# Antibody Fv substitutions against an Actinomycetes HTH luxR-type domain-containing protein

Target, an HTH luxR-type domain-containing protein from Actinomycetes: MRAARLGPPTGADAQIAVTIEESTATERTAVFARACGLGVRERELLHHLSTGADTRTVAARMFLSGNTVQDHLKSIFDKTGTRSRRALLSRVLGTA

Starting Fv, numbered sequentially along each chain: VH: EVQLQQSGTVLARPGASVKMSCEASGYTFTDSSIHWLKKRPGQGLEWIGTILLYWNDPSYNQRFKGKAKLTAVTSTSTAYMELSSLTNEDSAVYYCTRKLIPEGPPSGFDYWGQGTTLTVSS VL: DIQMTQTTSSLSASLGDRVTISCRASQDIKKSLTWYQQKPDGTVKLLIYYASKLYSGVPSRFSGSGSGTDYSLTISNLEQEDVANYFCQQNLYDPFTFGGGTKLEIK

The two are predicted to dock like this:
């Protein structure tokens, strides 16, 4: 979740704030995956999705059939309480 | 040249802890996961767990939760495994291996360390 | 957990032979199966991934096949360097699990 933007910093402070937010997002993703009980292949899948890969690309990178990728996605949705890729990524990456 | 160099043989007493290392070179460490495996004589390999280096995120086989702790130091490209409350059943050869997460193949463990032998005896 | 079974623990064959090593999973693993070679000096090499894909640099006399629960590694035209332990691994669901291995010897 992004911090409130009241009184945003300027210049060097803005760059520091951006760097901190990215580190926090990475940490939140790892904590989120762990808290939801995602398995290793599900975490790999989530990683590929977070880089913008579509399902066809994910299947190629993970050497899984498209149907198997969909099975993993269904499991991720069930474990995270989300209904879509967009909702999942919003939870993981925060609201940009 | 991709290489995983593991720390040397360990002799330990029951109840102790040991921390072994796996130093990676020849590739981008954070584009991978490091997996740890246990091999006892006459038995197949057991998967202990992994650390996903792009998230610095460990995951464990339930059988090894509380026994193994996986960490990594990105600046030295080194993964570690600590085994606690050692018993005779922990005597084994332990391997580290990598799984690269780039575009394209493979989805398997393509480079392995040489193994670290742990002997637990009273 | 997915059980991986290699019922043949050792196999003896002659130079030039064709051998097949079997691996069975306790449930459908959707071709997420990898074959490894461990040489007598302890080094491990990845041979085949996704049941049938040849890893880079592996001789074409190695091939893999199978789907569902039943998988095979075939080694054609056996050479002395093929003396090794061969084991399978599923990587569909954690915990990732391995077959017990098949030791190949040349007589």
């Amino acid at each position: 979740m992004r911090a409130a933007r009241l009184g945003p910093p300027t210049g060097a402070d803005a760059q520091i704030a951006v760097t901190i937010e990215e580190s926090t997002a990475t940490e939140r993703t790892a904590v989120f995956a762990r808290a939801c009980g995602l398995g290793v292949r599900e975490r790999e899948l989530l990683h590929h999705l977070s880089t913008g890969a579509d399902t066809r690309t994910v299947a190629a990178r993970m050497f899984l059939s498209g149907n198997t990728v969909q099975d993993h996605l269904k499991s991720i949705f069930d474990k995270t309480g989300t209904r879509s890729r967009r909702a999942l990524l919003s939870r993981v990456l925060g609201t940009a | 040249e991709v290489q995983l160099q593991q720390s040397g043989t360990v002799l330990a007493r029951p109840g102790a802890s040991v921390k072994m290392s796996c130093e990676a070179s020849g590739y981008t460490f954070t584009d991978s996961s490091i997996h740890w495996l246990k091999k006892r004589p006459g038995q197949g390999l057991e998967w202990i767990g992994t650390i996903l280096l792009y998230w610095n995120d460990p995951s464990y086989n339930q059988r090894f939760k509380g026994k193994a702790k996986l960490t990594a130091v990105t600046s030295t490209s080194t993964a570690y495994m600590e085994l606690s409350s050692l018993t005779n059943e922990d005597s084994a050869v332990y391997y580290c291996t990598r799984k690269l997460i780039p575009e394209g193949p493979p989805s398997g463990f393509d480079y392995w360390g040489q193994g670290t032998t742990l002997t637990v005896s009273s | 957990d997915i059980q991986m079974t290699q019922t043949t623990s050792s196999l003896s064959a002659s130079l030039g032979d064709r051998v097949t090593i079997s691996c069975r999973a306790s449930q459908d693993i959707k071709k997420s199966l990898t074959w490894y070679q461990q040489k007598p000096d302890g080094t491990v090499k990845l041979l085949i991934y996704y049941a049938s894909k040849l890893y880079s640099g592996v001789p074409s006399r190695f091939s893999g096949s199978g789907s569902g629960t039943d998988y095979s590694l075939t080694i054609s035209n056996l050479e002395q360097e093929d003396v090794a332990n061969y084991f399978c691994q599923q990587n569909l669901y954690d915990p990732f699990t391995f077959g017990g291995g098949t030791k190949l010897e040349i007589k």

All structures and binding effects described here come from computed models of the complex, not from measurement.

## Design 1

Heavy-chain Y54D and S107D are combined with light-chain Y49N. Y54, in CDR-H2, rests against target H47, while S107 in CDR-H3 and framework Y49 contact target F63.

Predicted binding is far weaker than for the starting design, which remains the running best. Both aspartates keep the old contacts, but N49 hardly reaches F63, and heavy-chain L52 and W55 lose target R43. Reduced nonpolar contact may contribute, though no substitution is isolated.

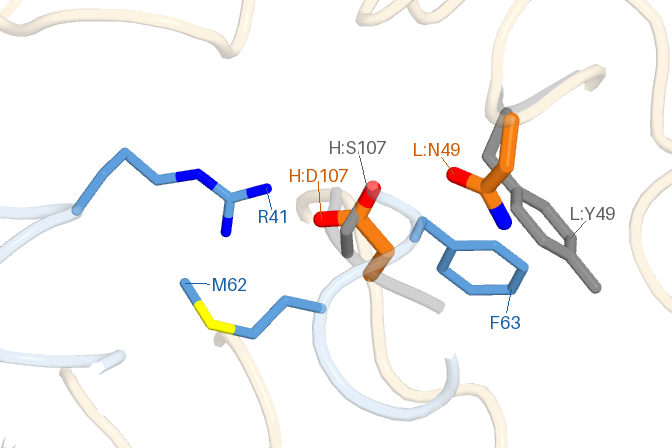
Heavy-chain S107D and light-chain Y49N with target R41, M62 and F63, showing old side chains in gray, new ones in orange and target residues in blue. Here and below, any dashes link polar atoms that lie close in one sampled model; the discussion ignores those that don't recur across predictions.

## Design 2

Heavy-chain P102E and S107D accompany light-chain I29V. In CDR-H3, P102 grazes target R61 and S107 contacts target F63; I29, in CDR-L1, has no consistent target contact.

Computed binding goes up, and all three substitutions enter the running best. E102 hydrogen-bonds to target H47, and V29 stays out of contact. D107 keeps F63 and forms a salt bridge with target R41, despite the like-charged target E44 nearby. These polar gains plausibly outweigh the lost bonds from heavy-chain S59 to target R43 and heavy-chain E103 to target R61. S107D also appears in design 1, so it does not ensure a gain.

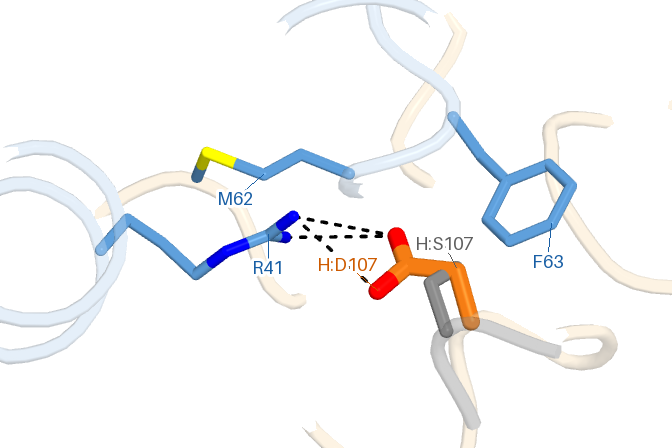
Heavy-chain S107D with target R41, M62 and F63.

## Design 3

Heavy-chain T50S removes a methyl group from a CDR-H2 residue that sits against target V40.

The design scores below the running best, so T50 stays. Serine makes only marginal contact with V40, suggesting that the methyl supplies useful nonpolar packing.

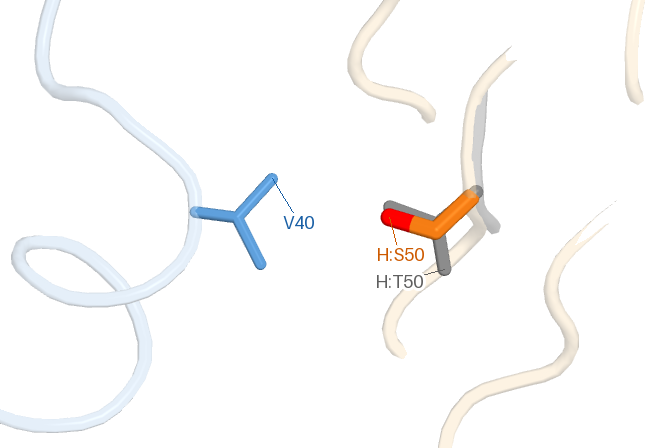
Heavy-chain T50S with target V40.

## Design 4

This design carries heavy-chain L52F and D107W with light-chain L92A. L52 in CDR-H2 contacts target R43, D107 pairs with target R41 beside F63, and L92 in CDR-L3 meets target H72.

The combination is predicted to weaken binding greatly and is dropped. F52 spreads over target V40, R43 and E44, W107 contacts R41 and F63 and hydrogen-bonds to E44, and A92 bonds to H72 through its backbone. However, the R41 salt bridge disappears, heavy-chain W55 loses target T29 and A33, and heavy-chain D57 loses target A30. The added bulk may displace CDR-H2.

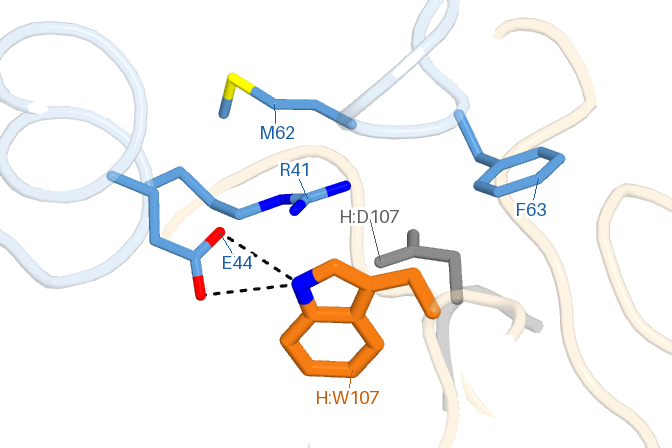
Heavy-chain D107W with target R41, E44, M62 and F63.

## Design 5

Heavy-chain P105Y replaces a CDR-H3 proline lying against target F63.

Computed binding is essentially unchanged, and proline is retained. Tyrosine only brushes F63, and heavy-chain E102 loses its hydrogen bond to target H47. New contacts from heavy-chain I101 and E103 to target H48 and R61, respectively, may offset these losses.

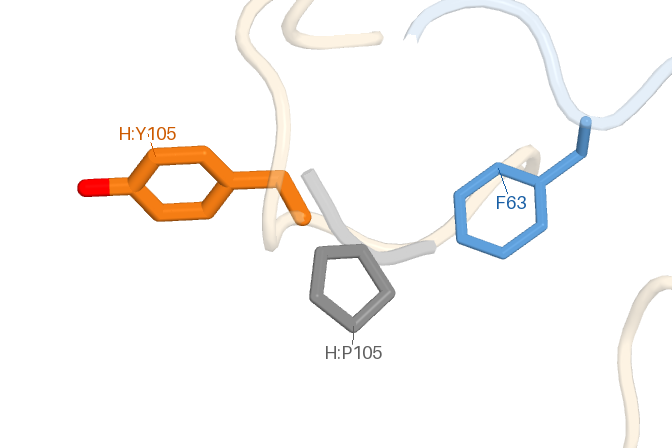
Heavy-chain P105Y with target F63.

## Design 6

Light-chain N91Y, L92N and D94Y alter CDR-L3. N91 bonds to target R41 through its backbone, and L92 contacts target H72. D94 lies against target G39 and V40, hydrogen-bonding to the V40 backbone.

The result is inferior by the score and is set aside. The Fv binds in a different modelled orientation. Y91 keeps the R41 bond and reaches target L64, N92 leaves H72, and Y94 moves to target R41, E44 and F63. Losing the hold on G39 and V40 may explain the shift.

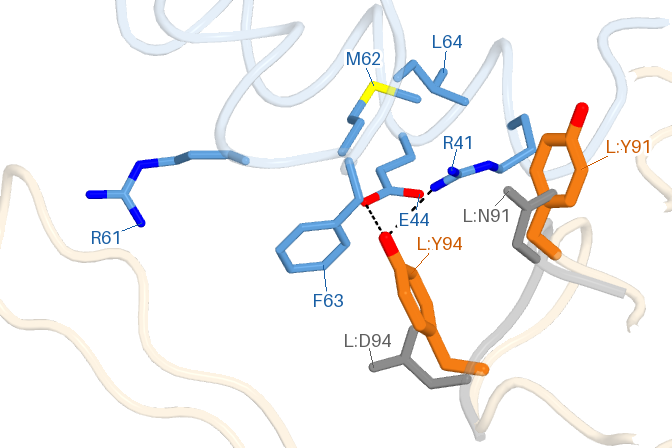
Light-chain D94Y and N91Y with target R41, E44 and R61 through L64, with the old binder superposed on the new pose.

## Design 7

Heavy-chain Y54R and W55T are joined by light-chain L92T. Y54 contacts target H47, and L92 contacts target H72. W55, in CDR-H2, covers a helical surface of target T26, T29, A30, A33, R43, L46 and H47.

Predicted binding falls sharply, leaving the running best in place. No reliable binding arrangement emerges, so new contacts cannot be assigned. Threonine is probably too small to replace the indole, although the other substitutions may contribute.

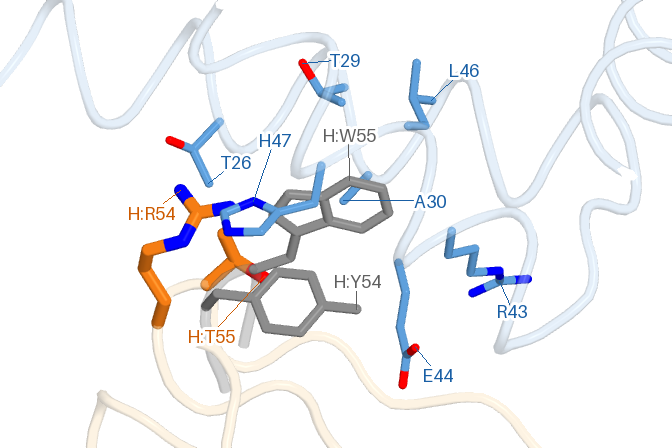
Heavy-chain W55T and Y54R, superposed on the earlier design's pose, with target T26, T29, A30, R43, E44, L46 and H47.

## Design 8

Heavy-chain Y54H exchanges the ring that rests against target H47.

The design scores about level with the running best and is not adopted. Histidine keeps the H47 contact, while target R43 regains a hydrogen bond from heavy-chain S59 and loses contact with heavy-chain L52. Tyrosine appears dispensable here.

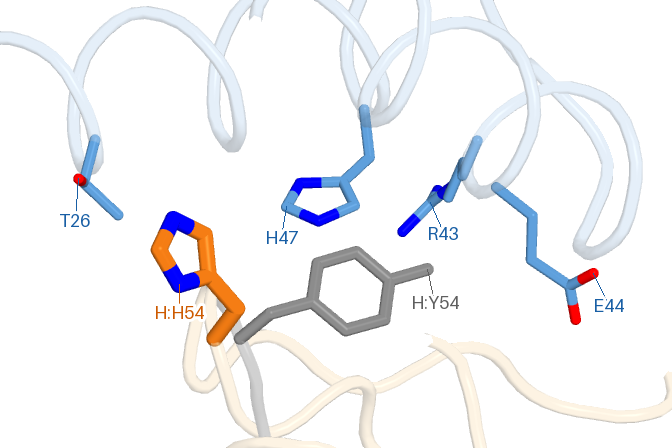
Heavy-chain Y54H with target T26, R43, E44 and H47.

## Design 9

Heavy-chain Y54F and S59T are paired with light-chain Y50R. In CDR-H2, Y54 contacts target H47 and S59 skims target V40 and R43. Y50, in CDR-L2, lies against target F63.

This design scores above the running best and replaces it, carrying all three substitutions forward. F54 and T59 contact the target much as their predecessors do. R50 stays against F63 and adds a hydrogen bond to its backbone, as arginine's long stem and donor-rich tip allow. That bond is a plausible source of the gain, but its effect is not isolated.

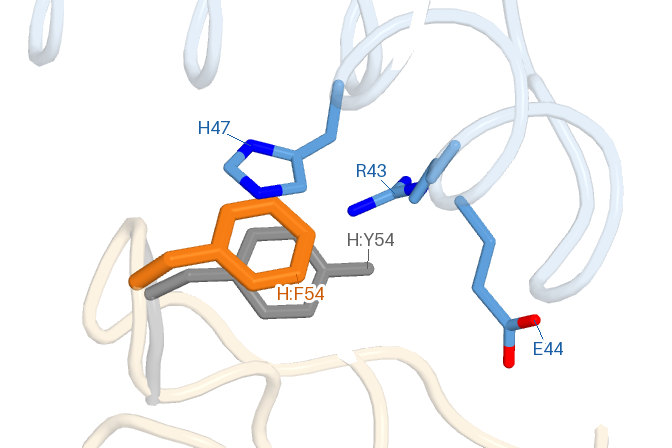
Heavy-chain Y54F with target R43, E44 and H47.

## Design 10

The substitutions are heavy-chain W55L and K99F and light-chain N91S. W55 covers the target's helical surface, and N91 bonds to target R41. K99, in CDR-H3, forms a salt bridge with target E44 near the like-charged R41.

Computed binding drops steeply, and none is kept. The model gives no dependable placement for the Fv. Shrinking the tryptophan while removing the charge partner of E44 may undermine two anchors at once.

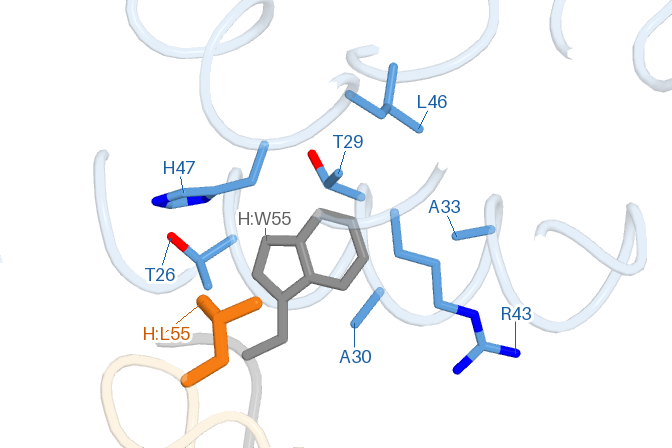
Heavy-chain W55L with target T26, T29, A30, A33, R43, L46 and H47.

## Design 11

Heavy-chain P105V comes with light-chain D94W and F96H. P105 contacts target F63. In CDR-L3, D94 holds target G39 and V40, and F96 lies against target V40 and R41.

The design is far inferior by the score and is discarded. Its position on the target is uncertain, so no contacts explain the result. Position 105 tolerates tyrosine, which tentatively points to CDR-L3: tryptophan may crowd the site, and histidine is a more polar partner for V40.

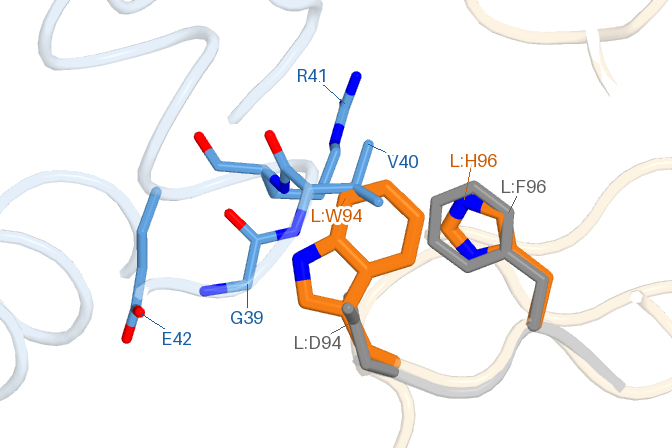
Light-chain D94W and F96H, superposed on the earlier design's pose, with target G39, V40, R41 and E42.

## Design 12

Heavy-chain K99N and E102L are combined with light-chain R50F. K99 pairs with target E44, E102 hydrogen-bonds to target H47, and R50 bonds to the backbone of target F63.

Predicted binding is weaker, and the running best stands. N99 scarcely contacts E44, while L102 and F50 stay against their partners without hydrogen bonds. Light-chain K53 gains F63, but light-chain L92 loses target H72. Packing alone apparently fails to replace the polar interactions.

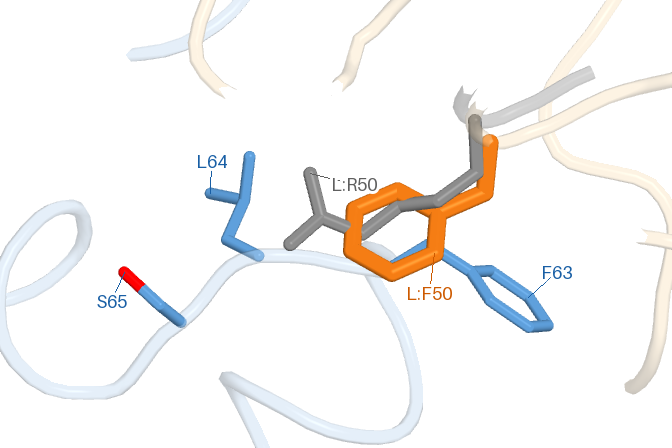
Light-chain R50F with target F63, L64 and S65.

## Design 13

Heavy-chain W55L and K99T accompany light-chain N91Q. The original residues engage the target's helical surface, E44 and R41, respectively.

The set is predicted to weaken binding severely and is not retained. L55 reaches only target T29, A30 and R43, T99 has no lasting contact, and Q91 loses the R41 bond. Heavy-chain P105 and D107 also leave target F63, though heavy-chain P106 moves onto it. As in design 10, losing both W55 and K99 is a likely cause.

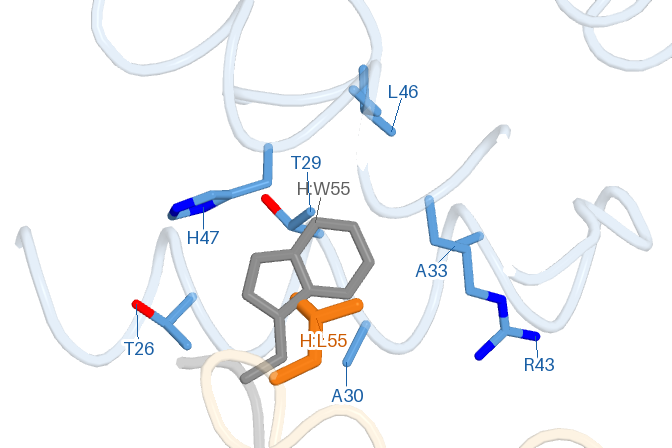
Heavy-chain W55L with target T26, T29, A30, A33, R43, L46 and H47.

## Design 14

Heavy-chain F54S removes the ring lying against target H47.

Computed binding goes up, making this the running best. S54 only grazes target T26 and H47, but heavy-chain W55 now hydrogen-bonds to H47, and the heavy-chain I101 backbone bonds to target H48. Contacts from heavy-chain L52 to target R43 and light-chain Y93 to target H72 fade. A small neutral residue may let its neighbours settle more favorably; the charged replacements in designs 1 and 7 are never tested alone.

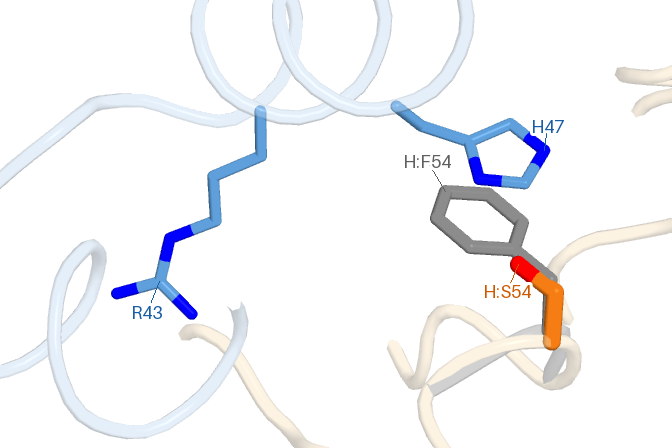
Heavy-chain F54S with target R43 and H47.

## Design 15

Heavy-chain T50V, L52Y and D107N are introduced together. T50 contacts target V40, L52 lightly meets target R43, and D107 pairs with target R41 beside F63.

The design scores far below the running best and is dropped. No trustworthy arrangement is found, leaving the cause open. Like design 4, it enlarges position 52 and removes the charge at 107, either of which could be costly.

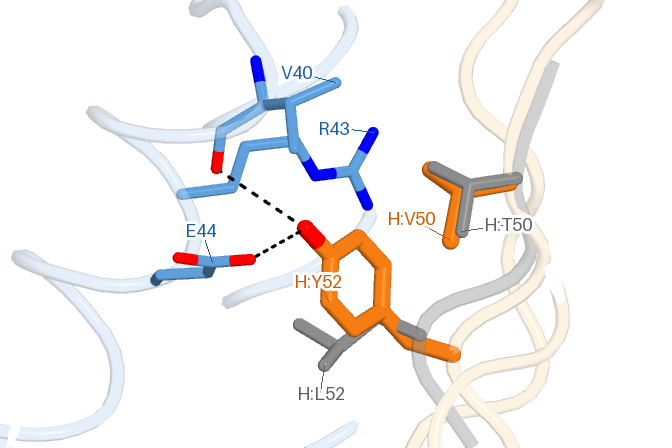
Heavy-chain L52Y and T50V with target V40, R43 and E44.

## What the predictions favor

Design 14 is the overall best, with a confidently modelled interface and far stronger predicted binding than the start. It carries heavy-chain Y54S, S59T, P102E and S107D and light-chain I29V and Y50R.

Final sequence: VH: EVQLQQSGTVLARPGASVKMSCEASGYTFTDSSIHWLKKRPGQGLEWIGTILLSWNDPTYNQRFKGKAKLTAVTSTSTAYMELSSLTNEDSAVYYCTRKLIEEGPPDGFDYWGQGTTLTVSS VL: DIQMTQTTSSLSASLGDRVTISCRASQDVKKSLTWYQQKPDGTVKLLIYRASKLYSGVPSRFSGSGSGTDYSLTISNLEQEDVANYFCQQNLYDPFTFGGGTKLEIK

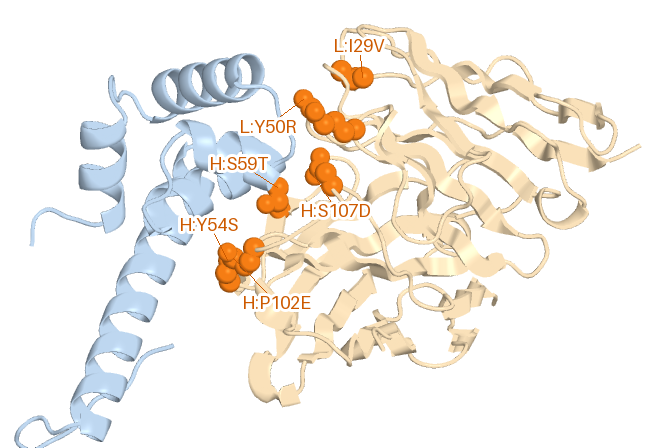
The final complex, with the target in pale blue, the binder in pale orange and side chains that differ from the start as orange spheres.

The predictions favor a large aromatic, heavy-chain W55, across the target's helical surface, with a small neutral serine beside it at 54. Around target V40, they favor close packing from heavy-chain W47, T50 and T59 and light-chain F96, with light-chain D94 bonding to the backbone.

The target's charges call for complementary heavy-chain partners: D57 for R34 and R43, D107 for R41, and K99 for E44. Heavy-chain E102 supplies a hydrogen bond to target H47. Target F63 suits both nonpolar contact, from heavy-chain P105 and light-chain Y49, and a donor to its backbone, light-chain R50.

The predictions disfavor trimming heavy-chain T50. On the less certain evidence of combined substitutions, they also disfavor shrinking heavy-chain W55, neutralizing heavy-chain K99 or D107, and placing bulky aromatics at heavy-chain 52 or light-chain 94.